# Substitutions at the interface between a nanobody and an AraC family regulator

The target is a putative transcriptional regulator of the AraC family, from Enterobacterales; proteins of this family typically bind DNA through helix-turn-helix motifs. The sequence shown may be one domain of it.

Target sequence: MNNQSTFCSELINWIENNINERLHLDDIALKSGYSKWHLQRLFKNNTGISLGLFIKRRKLEFAYNDILTKKDTITEIALNYGFESLQGFTRAFTRRYQFPPSDIRKNRLRE

The binder is a nanobody, a single antibody domain that meets its target mainly through three loops, CDR1, CDR2 and CDR3.

Starting nanobody: EVQLVESGGGVVQPGGSLRLSCVASRIIFRLGFMAWYRQTPGNQRDWLATITSQSVTDYADSVKGRFTVSRDNAKNTVYLQMNSLRPEDTALYYCRDFTYDYWGQGTLVTVSS

Here is the predicted structure of the unmutated complex.
């Protein structure tokens, strides 16, 4: 495992630990000595997907988890992960998981 | 390149059990949200079970109570324990990663006497 691969693993850990917060890539770039552009290119070269897409997909995953485990409304969950509207969240979630968020919550209640 | 590798398929009698495994070939590709699907010839892949990176699970009604999904994050591996197998469970079983959009090649489960 090389230095770039180790850095990407550490970045992934940081993103997941801070997934419901504003992720300030400028701060990471400054501390690492990479430009924001180089940081994103490094991440894509090592992982095969863009940093932005990785973050969006992890936010959807954590939202899925919250829908199953928490009492917050789907709107509150979407806003917690930085989606600007319930409509935008619902479209992204449904496209990704093939079920709308409301269906996932209904399945929990029927267990 | 990242690959997901399923294993553990085989031939089993009705009522039997199998445990499937799905592992990522490279540790840098931490498995996040994972799902199991199955496919019979001529049909689309059917969703069976989902597991989040925090081990929260959800199941299709057809397998609830019989199948259990679990994970070992240190081994970058997700499991599907299949109990009380029926002939209609005969299929090619796939795992899917929702972070990197990889699918495995599948492992065949045959339930017959």
């Amino acid at each position: 495992m090389n230095n770039q691969s180790t850095f990407c693993s550490e970045l992934i850990n940081w993103i997941e630990n801070n997934i419901n917060e504003r992720l300030h890539l400028d701060d990471i770039a400054l501390k690492s000595g990479y430009s924001k552009w180089h940081l994103q290119r490094l991440f894509k070269n090592n992982t095969g997907i863009s940093l932005g897409l990785f973050i969006k997909r992890r936010k959807l995953e954590f939202a899925y988890n919250d829908i199953l485990t928490k009492k917050d409304t789907i709107t509150e969950i979407a806003l917690n992960y930085g989606f600007e509207s319930l409509q935008g969240f619902t479209r992204a979630f449904t496209r990704r998981y093939q079920f709308p968020p409301s269906d996932i919550r209904k399945n929990r209640l029927r267990e | 390149e990242v690959q997901l590798v399923e294993s553990g398929g085989g031939v089993v009698q009705p009522g039997g059990s199998l445990r499937l495994s799905c592992v990522a070939s490279r540790i840098i590709f931490r498995l996040g949200f994972m799902a199991w699907y199955r496919q019979t010839p001529g049909n689309q892949r059917d969703w069976l079970a989902t597991i989040t990176s925090q081990s929260v699970t959800d199941y299709a009604d057809s397998v609830k109570g019989r199948f259990t999904v679990s994970r070992d994050n240190a081994k970058n591996t997700v499991y599907l324990q299949m109990n009380s197998l029926r002939p209609e469970d005969t299929a090619l079983y796939y795992c899917r990663d929702f972070t990197y959009d990889y699918w495995g090649q599948g492992t065949l489960v045959t339930v017959s006497s």

Residues are numbered sequentially along each chain as shown. The site on the target is mostly helical and mixes several surfaces: polar and acidic residues (Asn13, Glu16, Asn65), greasy or aromatic ones (Phe54, Tyr64, Leu68, Tyr97) and basic ones (Arg57, Arg58, Arg96). In the starting model, CDR1 lies near Asn13, Glu16 and Glu61, CDR2 near Asn65 and Leu68, and CDR3 near Phe54, Arg57 and Arg96.

Every structure and every effect on binding below is computed, presumably a reasonable guess by a prediction model, and none is a measurement. Each trial is compared with the reference, the best design so far, which changes only when a variant ranks higher.

1. What follows from Gln54Glu/Asp101Gly, in CDR2 and CDR3? In the reference, the binder's Gln54 hydrogen-bonds to the target's Asn65, and its Asp101 forms salt bridges with the target's Arg57 and Arg96. The double variant ranks lower, so the reference stays. Glu54 now only packs against Asn65, and Gly101 is left with little more than a brush against Arg57. Losing a negative charge beside two arginines is a likely cause, though the pair cannot be separated.

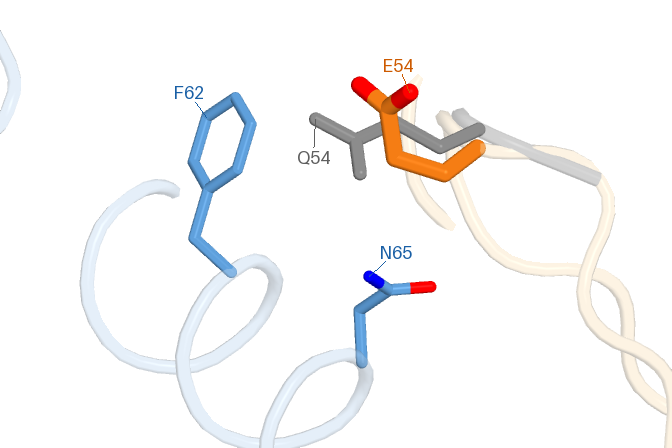
Close-up of Gln54Glu with the target's Phe62 and Asn65; the old side chain is gray, the new one orange and the target's residues blue. Only one of the repeated predictions is pictured each time, with dashes for its possible hydrogen bonds; a bond that most other predictions lack is treated as absent in the text.

2. Can another small polar residue replace Thr52 in CDR2? The substitution is Thr52Asn, at a threonine that both hydrogen-bonds to and packs against the target's Asn65. Predicted affinity is lower, and the reference is unchanged. Asn52 packs against Glu61 instead and loses Asn65 altogether, so polarity alone probably does not preserve this contact.

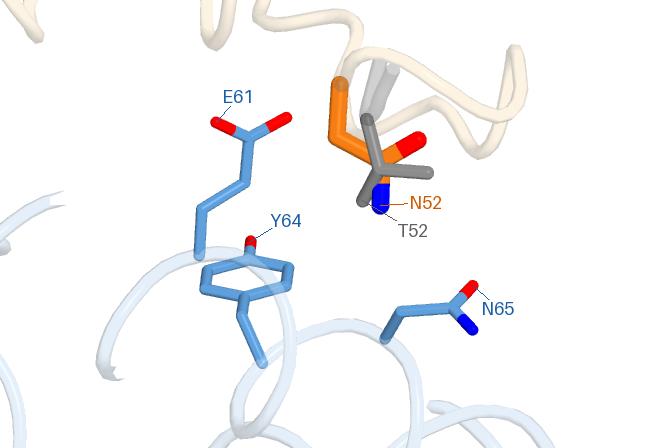
Close-up of Thr52Asn with the target's Glu61, Tyr64 and Asn65.

3. How much does the charge of Arg30 in CDR1 matter? Arg30Leu removes a side chain that hydrogen-bonds to the target's Asn13 and forms a salt bridge with its Glu16, while the residue's backbone hydrogen-bonds to Arg58. In silico the variant performs about level with the reference, which is kept. The backbone bond survives, and Leu30 packs against Ile12; this greasy contact may offset the lost polar ones.

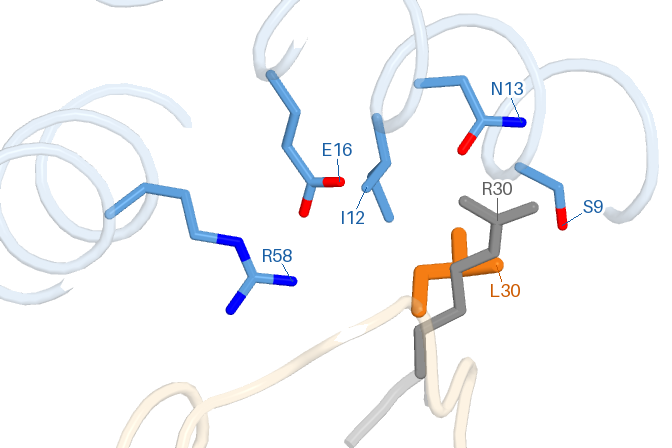
Close-up of Arg30Leu with the target's Ser9, Ile12, Asn13, Glu16 and Arg58.

4. What if the charge at position 101 in CDR3 is reversed? Asp101Lys replaces the acid that bridges the target's Arg57 and Arg96. The modelled interaction gets weaker, and the reference stands. Both salt bridges vanish and Lys101 just grazes Arg57, although Ile28 gains packing on Asn46. A positive charge facing two arginines is plausibly unfavorable.

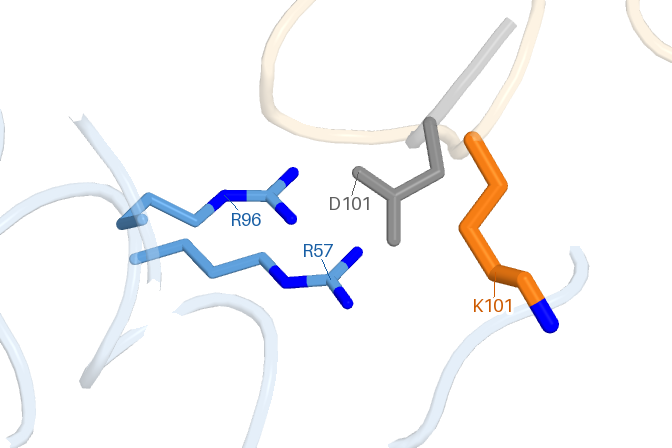
Close-up of Asp101Lys with the target's Arg57 and Arg96.

5. Does an acid suit position 29 in CDR1? Phe29Asp/Thr52Ser changes a phenylalanine that packs against the target's Thr47 and, in CDR2, the threonine that holds Asn65. This pair underperforms the reference, which remains in place. Asp29 gains a salt bridge with Arg58 and packs on Ile12, but sits near Glu16, a like charge that may cost binding. Ser52 keeps its hydrogen bond but not its packing, and Val56 also loses Asn65. The two effects cannot be told apart.

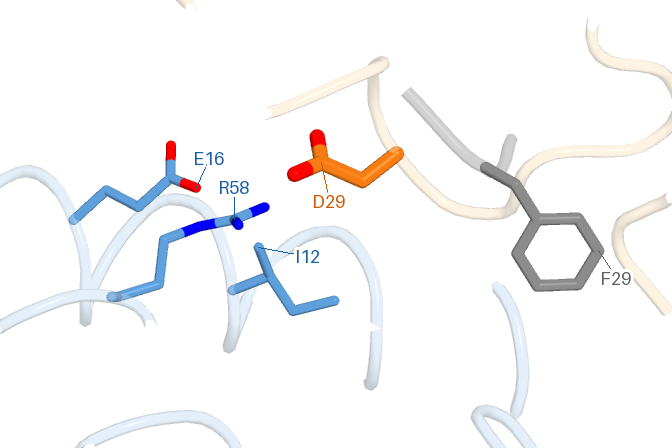
Close-up of Phe29Asp with the target's Ile12, Glu16 and Arg58, the old binder laid onto the new pose.

6. Would a larger, aromatic residue do more at position 99 in CDR3? In Thr99Tyr, the outgoing threonine packs against the target's Phe54 and Arg58, hydrogen-bonds to Arg58, and uses its backbone to hydrogen-bond to Arg57. The variant ranks lower, leaving the reference as it was. Yet Tyr99 keeps all of these contacts and adds Glu61, while Phe29 gains packing on Cys8, Ser9 and Ile12. The one listed loss is Phe33's backbone hydrogen bond to Glu61. The contacts do not clearly explain the result; the added bulk may strain the fit.

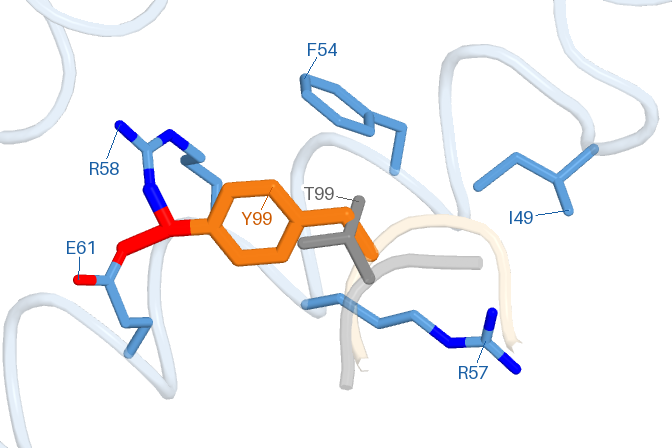
Close-up of Thr99Tyr with the target's Ile49, Phe54, Arg57, Arg58 and Glu61.

7. Is a greasy side chain needed at position 28 in CDR1? Ile28His replaces an isoleucine whose only listed contact is packing on the target's Ser5. Predicted affinity hardly moves, and the reference is retained. The packing gives way to a hydrogen bond from the backbone of His28 to Ser9, one modest contact for another, which may be why little changes.

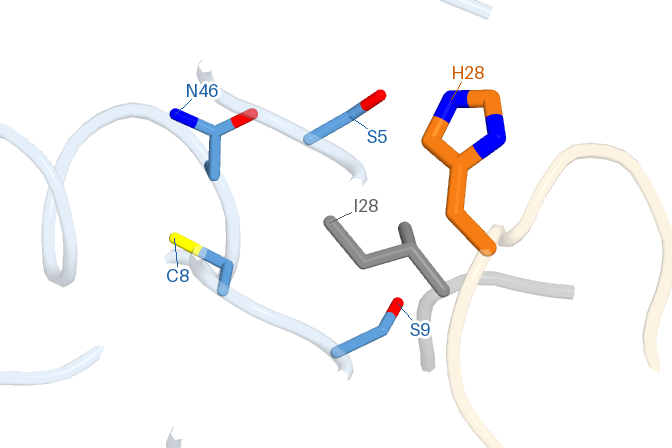
Close-up of Ile28His with the target's Ser5, Cys8, Ser9 and Asn46.

8. What do the side chains of two neighboring CDR3 residues contribute? Phe98Asn/Thr99Val alters a phenylalanine packed on the target's Arg96 and Tyr97, and a threonine that hydrogen-bonds to Arg58. Together they weaken the modelled interaction, so the reference holds. The backbone bonds to Arg96 and Arg57 persist, as does the packing of residue 99, but the packing of residue 98 and the bond to Arg58 are gone. Lost aromatic surface and lost polarity could each contribute.

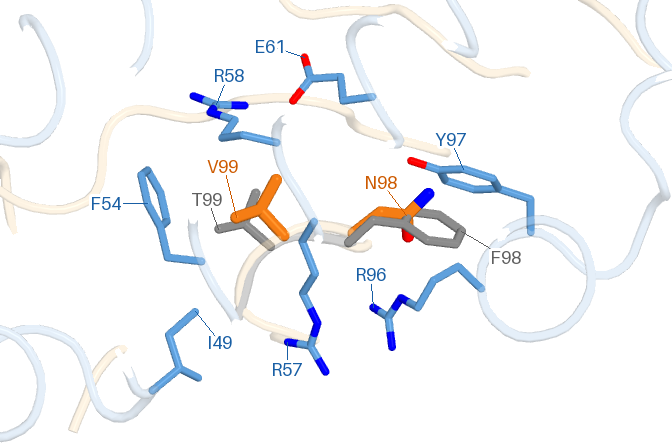
Close-up of Thr99Val and Phe98Asn with the target's Ile49, Phe54, Arg57, Arg58, Glu61, Arg96 and Tyr97.

9. What if CDR1 gains a hydroxyl while CDR2 loses bulk? In Phe29Tyr/Val56Ala, Phe29 starts out packed on the target's Thr47, and Val56 on Asn65, Leu68 and Thr69. The double variant outperforms the reference in silico and replaces it. The side chain of Tyr29 hydrogen-bonds to the backbone of Asn46 and packs on Asn46 and Thr47. Ala56 keeps only Leu68, and Lys64 loses its salt bridge with Glu111. The tyrosine's added polar contact is a plausible source of the gain, but the pair was not split.

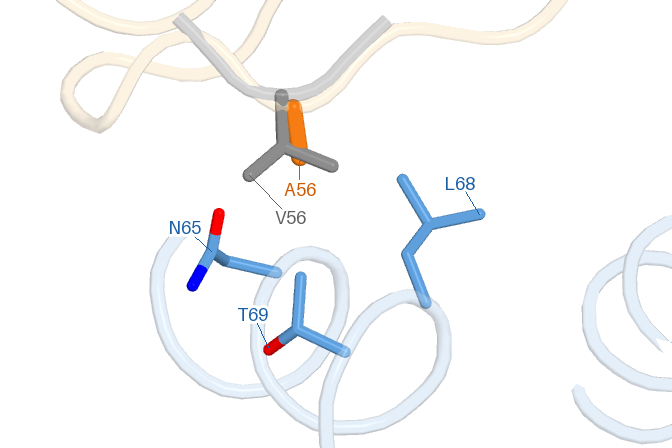
Close-up of Val56Ala with the target's Asn65, Leu68 and Thr69.

10. Can a longer acid reach further from position 58 in CDR2? The substitution is Asp58Glu; in the reference, Asp58 makes only marginal contact with the target's Tyr64, Leu68, Ile104 and Asn107. The variant ranks higher and becomes the new reference. Glu58 hydrogen-bonds to Tyr64 and packs on Tyr64 and Leu68, while Phe33 loses its packing on Tyr97. The same charge on a longer side chain probably allows the fuller contact.

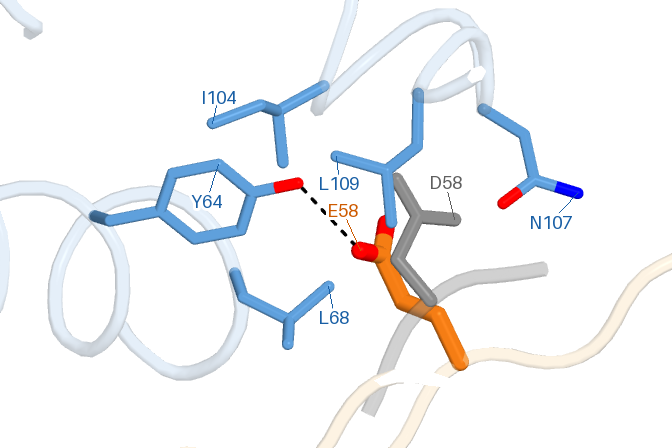
Close-up of Asp58Glu with the target's Tyr64, Leu68, Ile104, Asn107 and Leu109.

11. Does a still larger aromatic ring suit position 98 in CDR3? Phe98Trp replaces a phenylalanine that packs on the target's Tyr97 and hydrogen-bonds to Arg96 through its backbone. Predicted affinity is far lower, and the reference stays put. The model finds no binding arrangement it trusts, so there are no new contacts to interpret. Tryptophan's extra size may simply not fit.

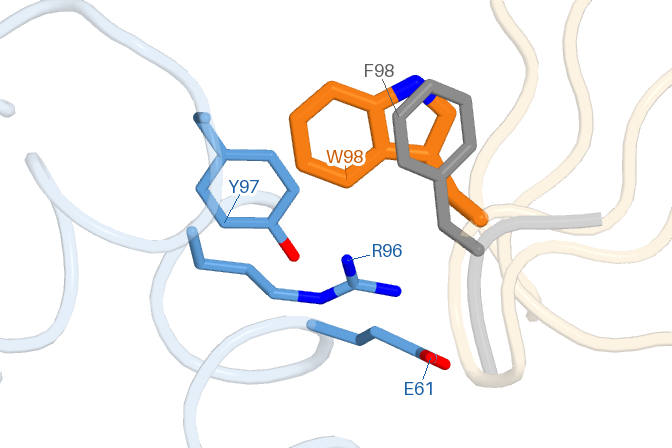
Close-up of Phe98Trp with the target's Glu61, Arg96 and Tyr97, the variant laid onto the earlier design's pose.

12. Are arginine and lysine interchangeable at position 26 in CDR1? In Arg26Lys, the arginine's side chain hydrogen-bonds to the backbone of the target's Asn46. The variant comes out roughly even with the reference, which is not replaced. Lys26 holds no lasting contact with the target, while Tyr29 packs on Thr47 and Phe33 on Tyr97. Those gains may balance the lost bond.

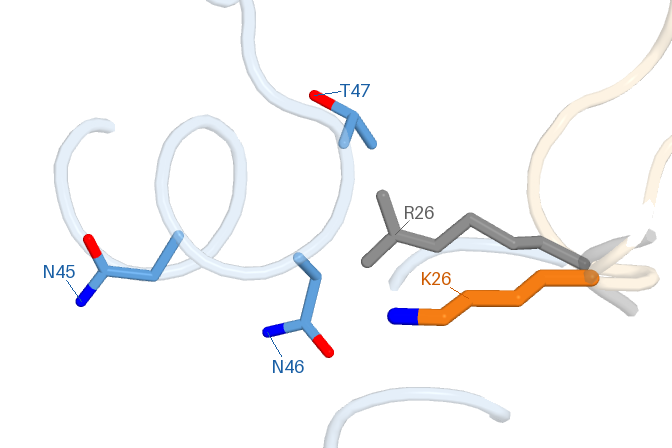
Close-up of Arg26Lys with the target's Asn45, Asn46 and Thr47.

13. What if the aromatic residue at position 100 in CDR3 becomes a charged one? Tyr100Lys removes a tyrosine packed against the target's Ile49 and Phe54. The variant ranks far below the reference, which is kept. No dependable pose emerges, so its contacts cannot be read. Putting a charge where an aromatic ring met greasy residues is a likely reason.

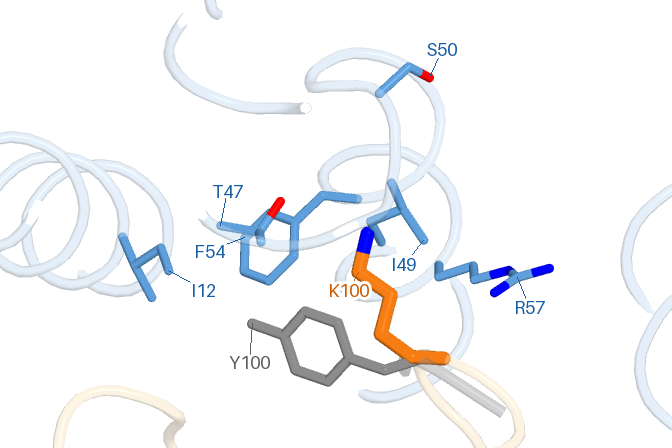
Close-up of Tyr100Lys with the target's Ile12, Thr47, Ile49, Ser50, Phe54 and Arg57, the variant laid onto the earlier design's pose.

14. How does the design respond to valine at two positions? Leu31Val/Thr52Val changes a CDR1 leucine that only skims the target's Arg58, and the CDR2 threonine that hydrogen-bonds to and packs on Asn65. In silico the pair underperforms the reference by a wide margin, and the reference survives. The predicted pose is too uncertain to supply contacts. Valine cannot make threonine's side-chain hydrogen bond, which may matter, but the trial does not separate the two changes.

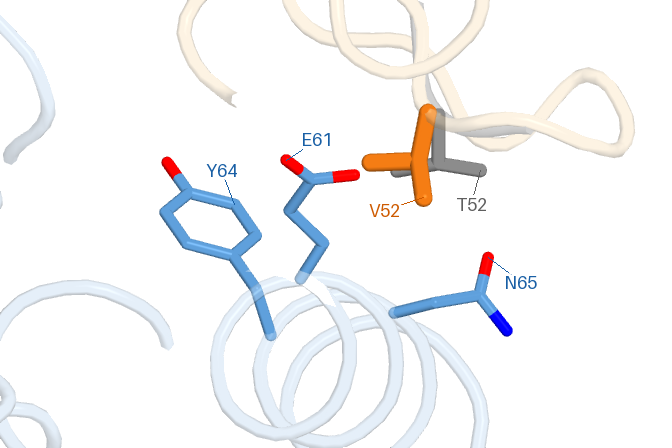
Close-up of Thr52Val with the target's Glu61, Tyr64 and Asn65, the variant laid onto the earlier design's pose.

15. Can a shorter, neutral residue stand in for Arg30 while position 54 becomes acidic? In Arg30Asn/Gln54Glu, Arg30 has a salt bridge with the target's Glu16, a hydrogen bond to Asn13 and packing on Ile12 and Asn13; Gln54 packs on Asn65. The variant's predicted affinity is lower, and the reference does not change. Asn30 hydrogen-bonds to Asn13 and Glu16 and keeps the backbone bond to Arg58, and Glu54 hydrogen-bonds to Asn65. Ile28, however, loses Ser5 and Asn46. The lost charge pairing with Glu16 may contribute, but the contacts give no clear verdict.

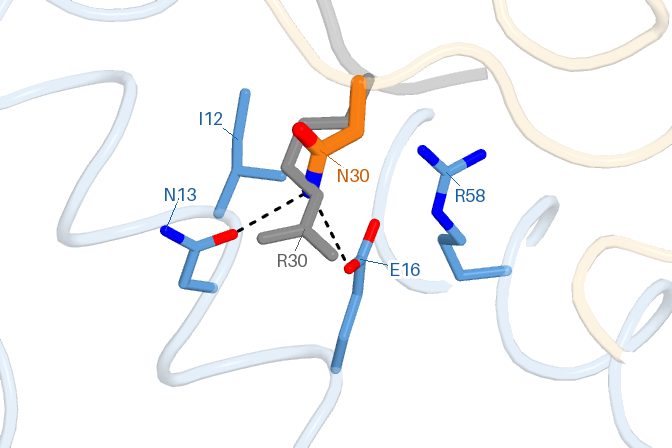
Close-up of Arg30Asn with the target's Ile12, Asn13, Glu16 and Arg58.

16. Does the shape of the side chain at position 31 in CDR1 matter? Leu31Ile swaps one greasy residue for another of equal size, where the leucine only skims the target's Arg58. The two designs rank about equally, and the reference continues. Ile31 is just as peripheral. Nearby, Tyr29 gains Ile12 and Phe33 gains Tyr97, while Ile28 loses Asn46 and Arg30 loses Ile12. So slight a contact probably has little to give or lose.

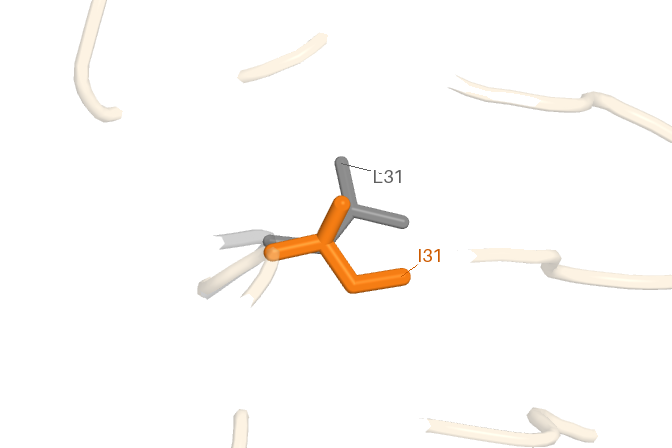
Close-up of Leu31Ile, where no target residue is close enough to be drawn.

17. Must position 33 in CDR1 be aromatic? In Phe33Leu, the phenylalanine packs on the target's Glu61 and Tyr64, and its backbone hydrogen-bonds to Glu61. The modelled interaction gets stronger, and the variant becomes the reference. Leu33 retains every one of those contacts, Thr50 now packs on Tyr64 and Tyr29 on Thr47, and a close approach between the binder's Arg96 and the target's Arg96 disappears. The smaller side chain may let its neighbors settle better.

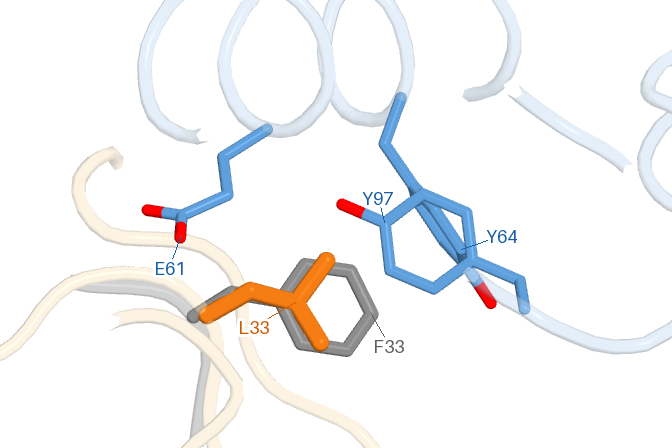
Close-up of Phe33Leu with the target's Glu61, Tyr64 and Tyr97.

The last reference is the overall best. It carries Phe29Tyr, Phe33Leu, Val56Ala and Asp58Glu, and its predicted affinity is far higher than that of the starting nanobody.

Final nanobody: EVQLVESGGGVVQPGGSLRLSCVASRIIYRLGLMAWYRQTPGNQRDWLATITSQSATEYADSVKGRFTVSRDNAKNTVYLQMNSLRPEDTALYYCRDFTYDYWGQGTLVTVSS

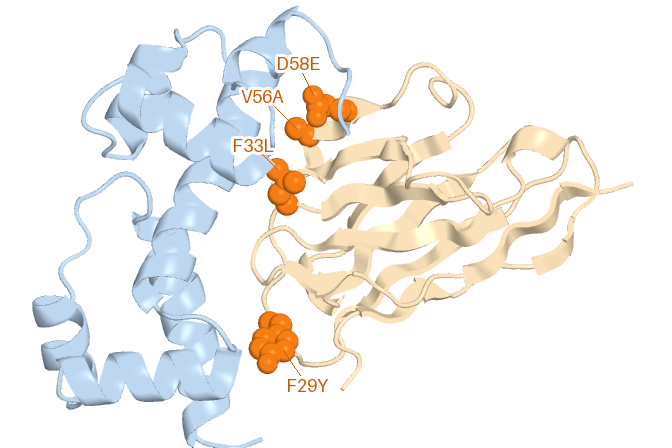
The whole final complex, target pale blue and binder pale orange, with the side chains that differ from the start as orange spheres.

What does this target want from a binder? The predictions favor a CDR3 with an aromatic residue at 100 against Ile49 and Phe54, and an acid at 101 facing Arg57 and Arg96. At 98 they favor phenylalanine: tryptophan fares far worse, and asparagine does worse in a pair. Threonine serves best at 99, where tyrosine's extra contacts bring no gain.

In CDR2, threonine at 52 suits Asn65, and asparagine does not replace it; serine and valine were tried only in losing pairs. Glutamate at 58 reaches Tyr64 and Leu68 better than aspartate does. Glutamate at 54 appears only in losing pairs, so doubt remains there, as it does over alanine's share in the gain at 56.

In CDR1, leucine at 33 is favored over phenylalanine, and tyrosine at 29 looks promising, though it was tested only alongside alanine at 56. Positions 26, 28 and 31 tolerate the single changes tried, and 30 accepts leucine. Above all, the predictions advise against placing positive charge beside the target's arginines, or charge in its greasy pocket, and against assuming that a bigger side chain or a longer list of contacts means stronger binding.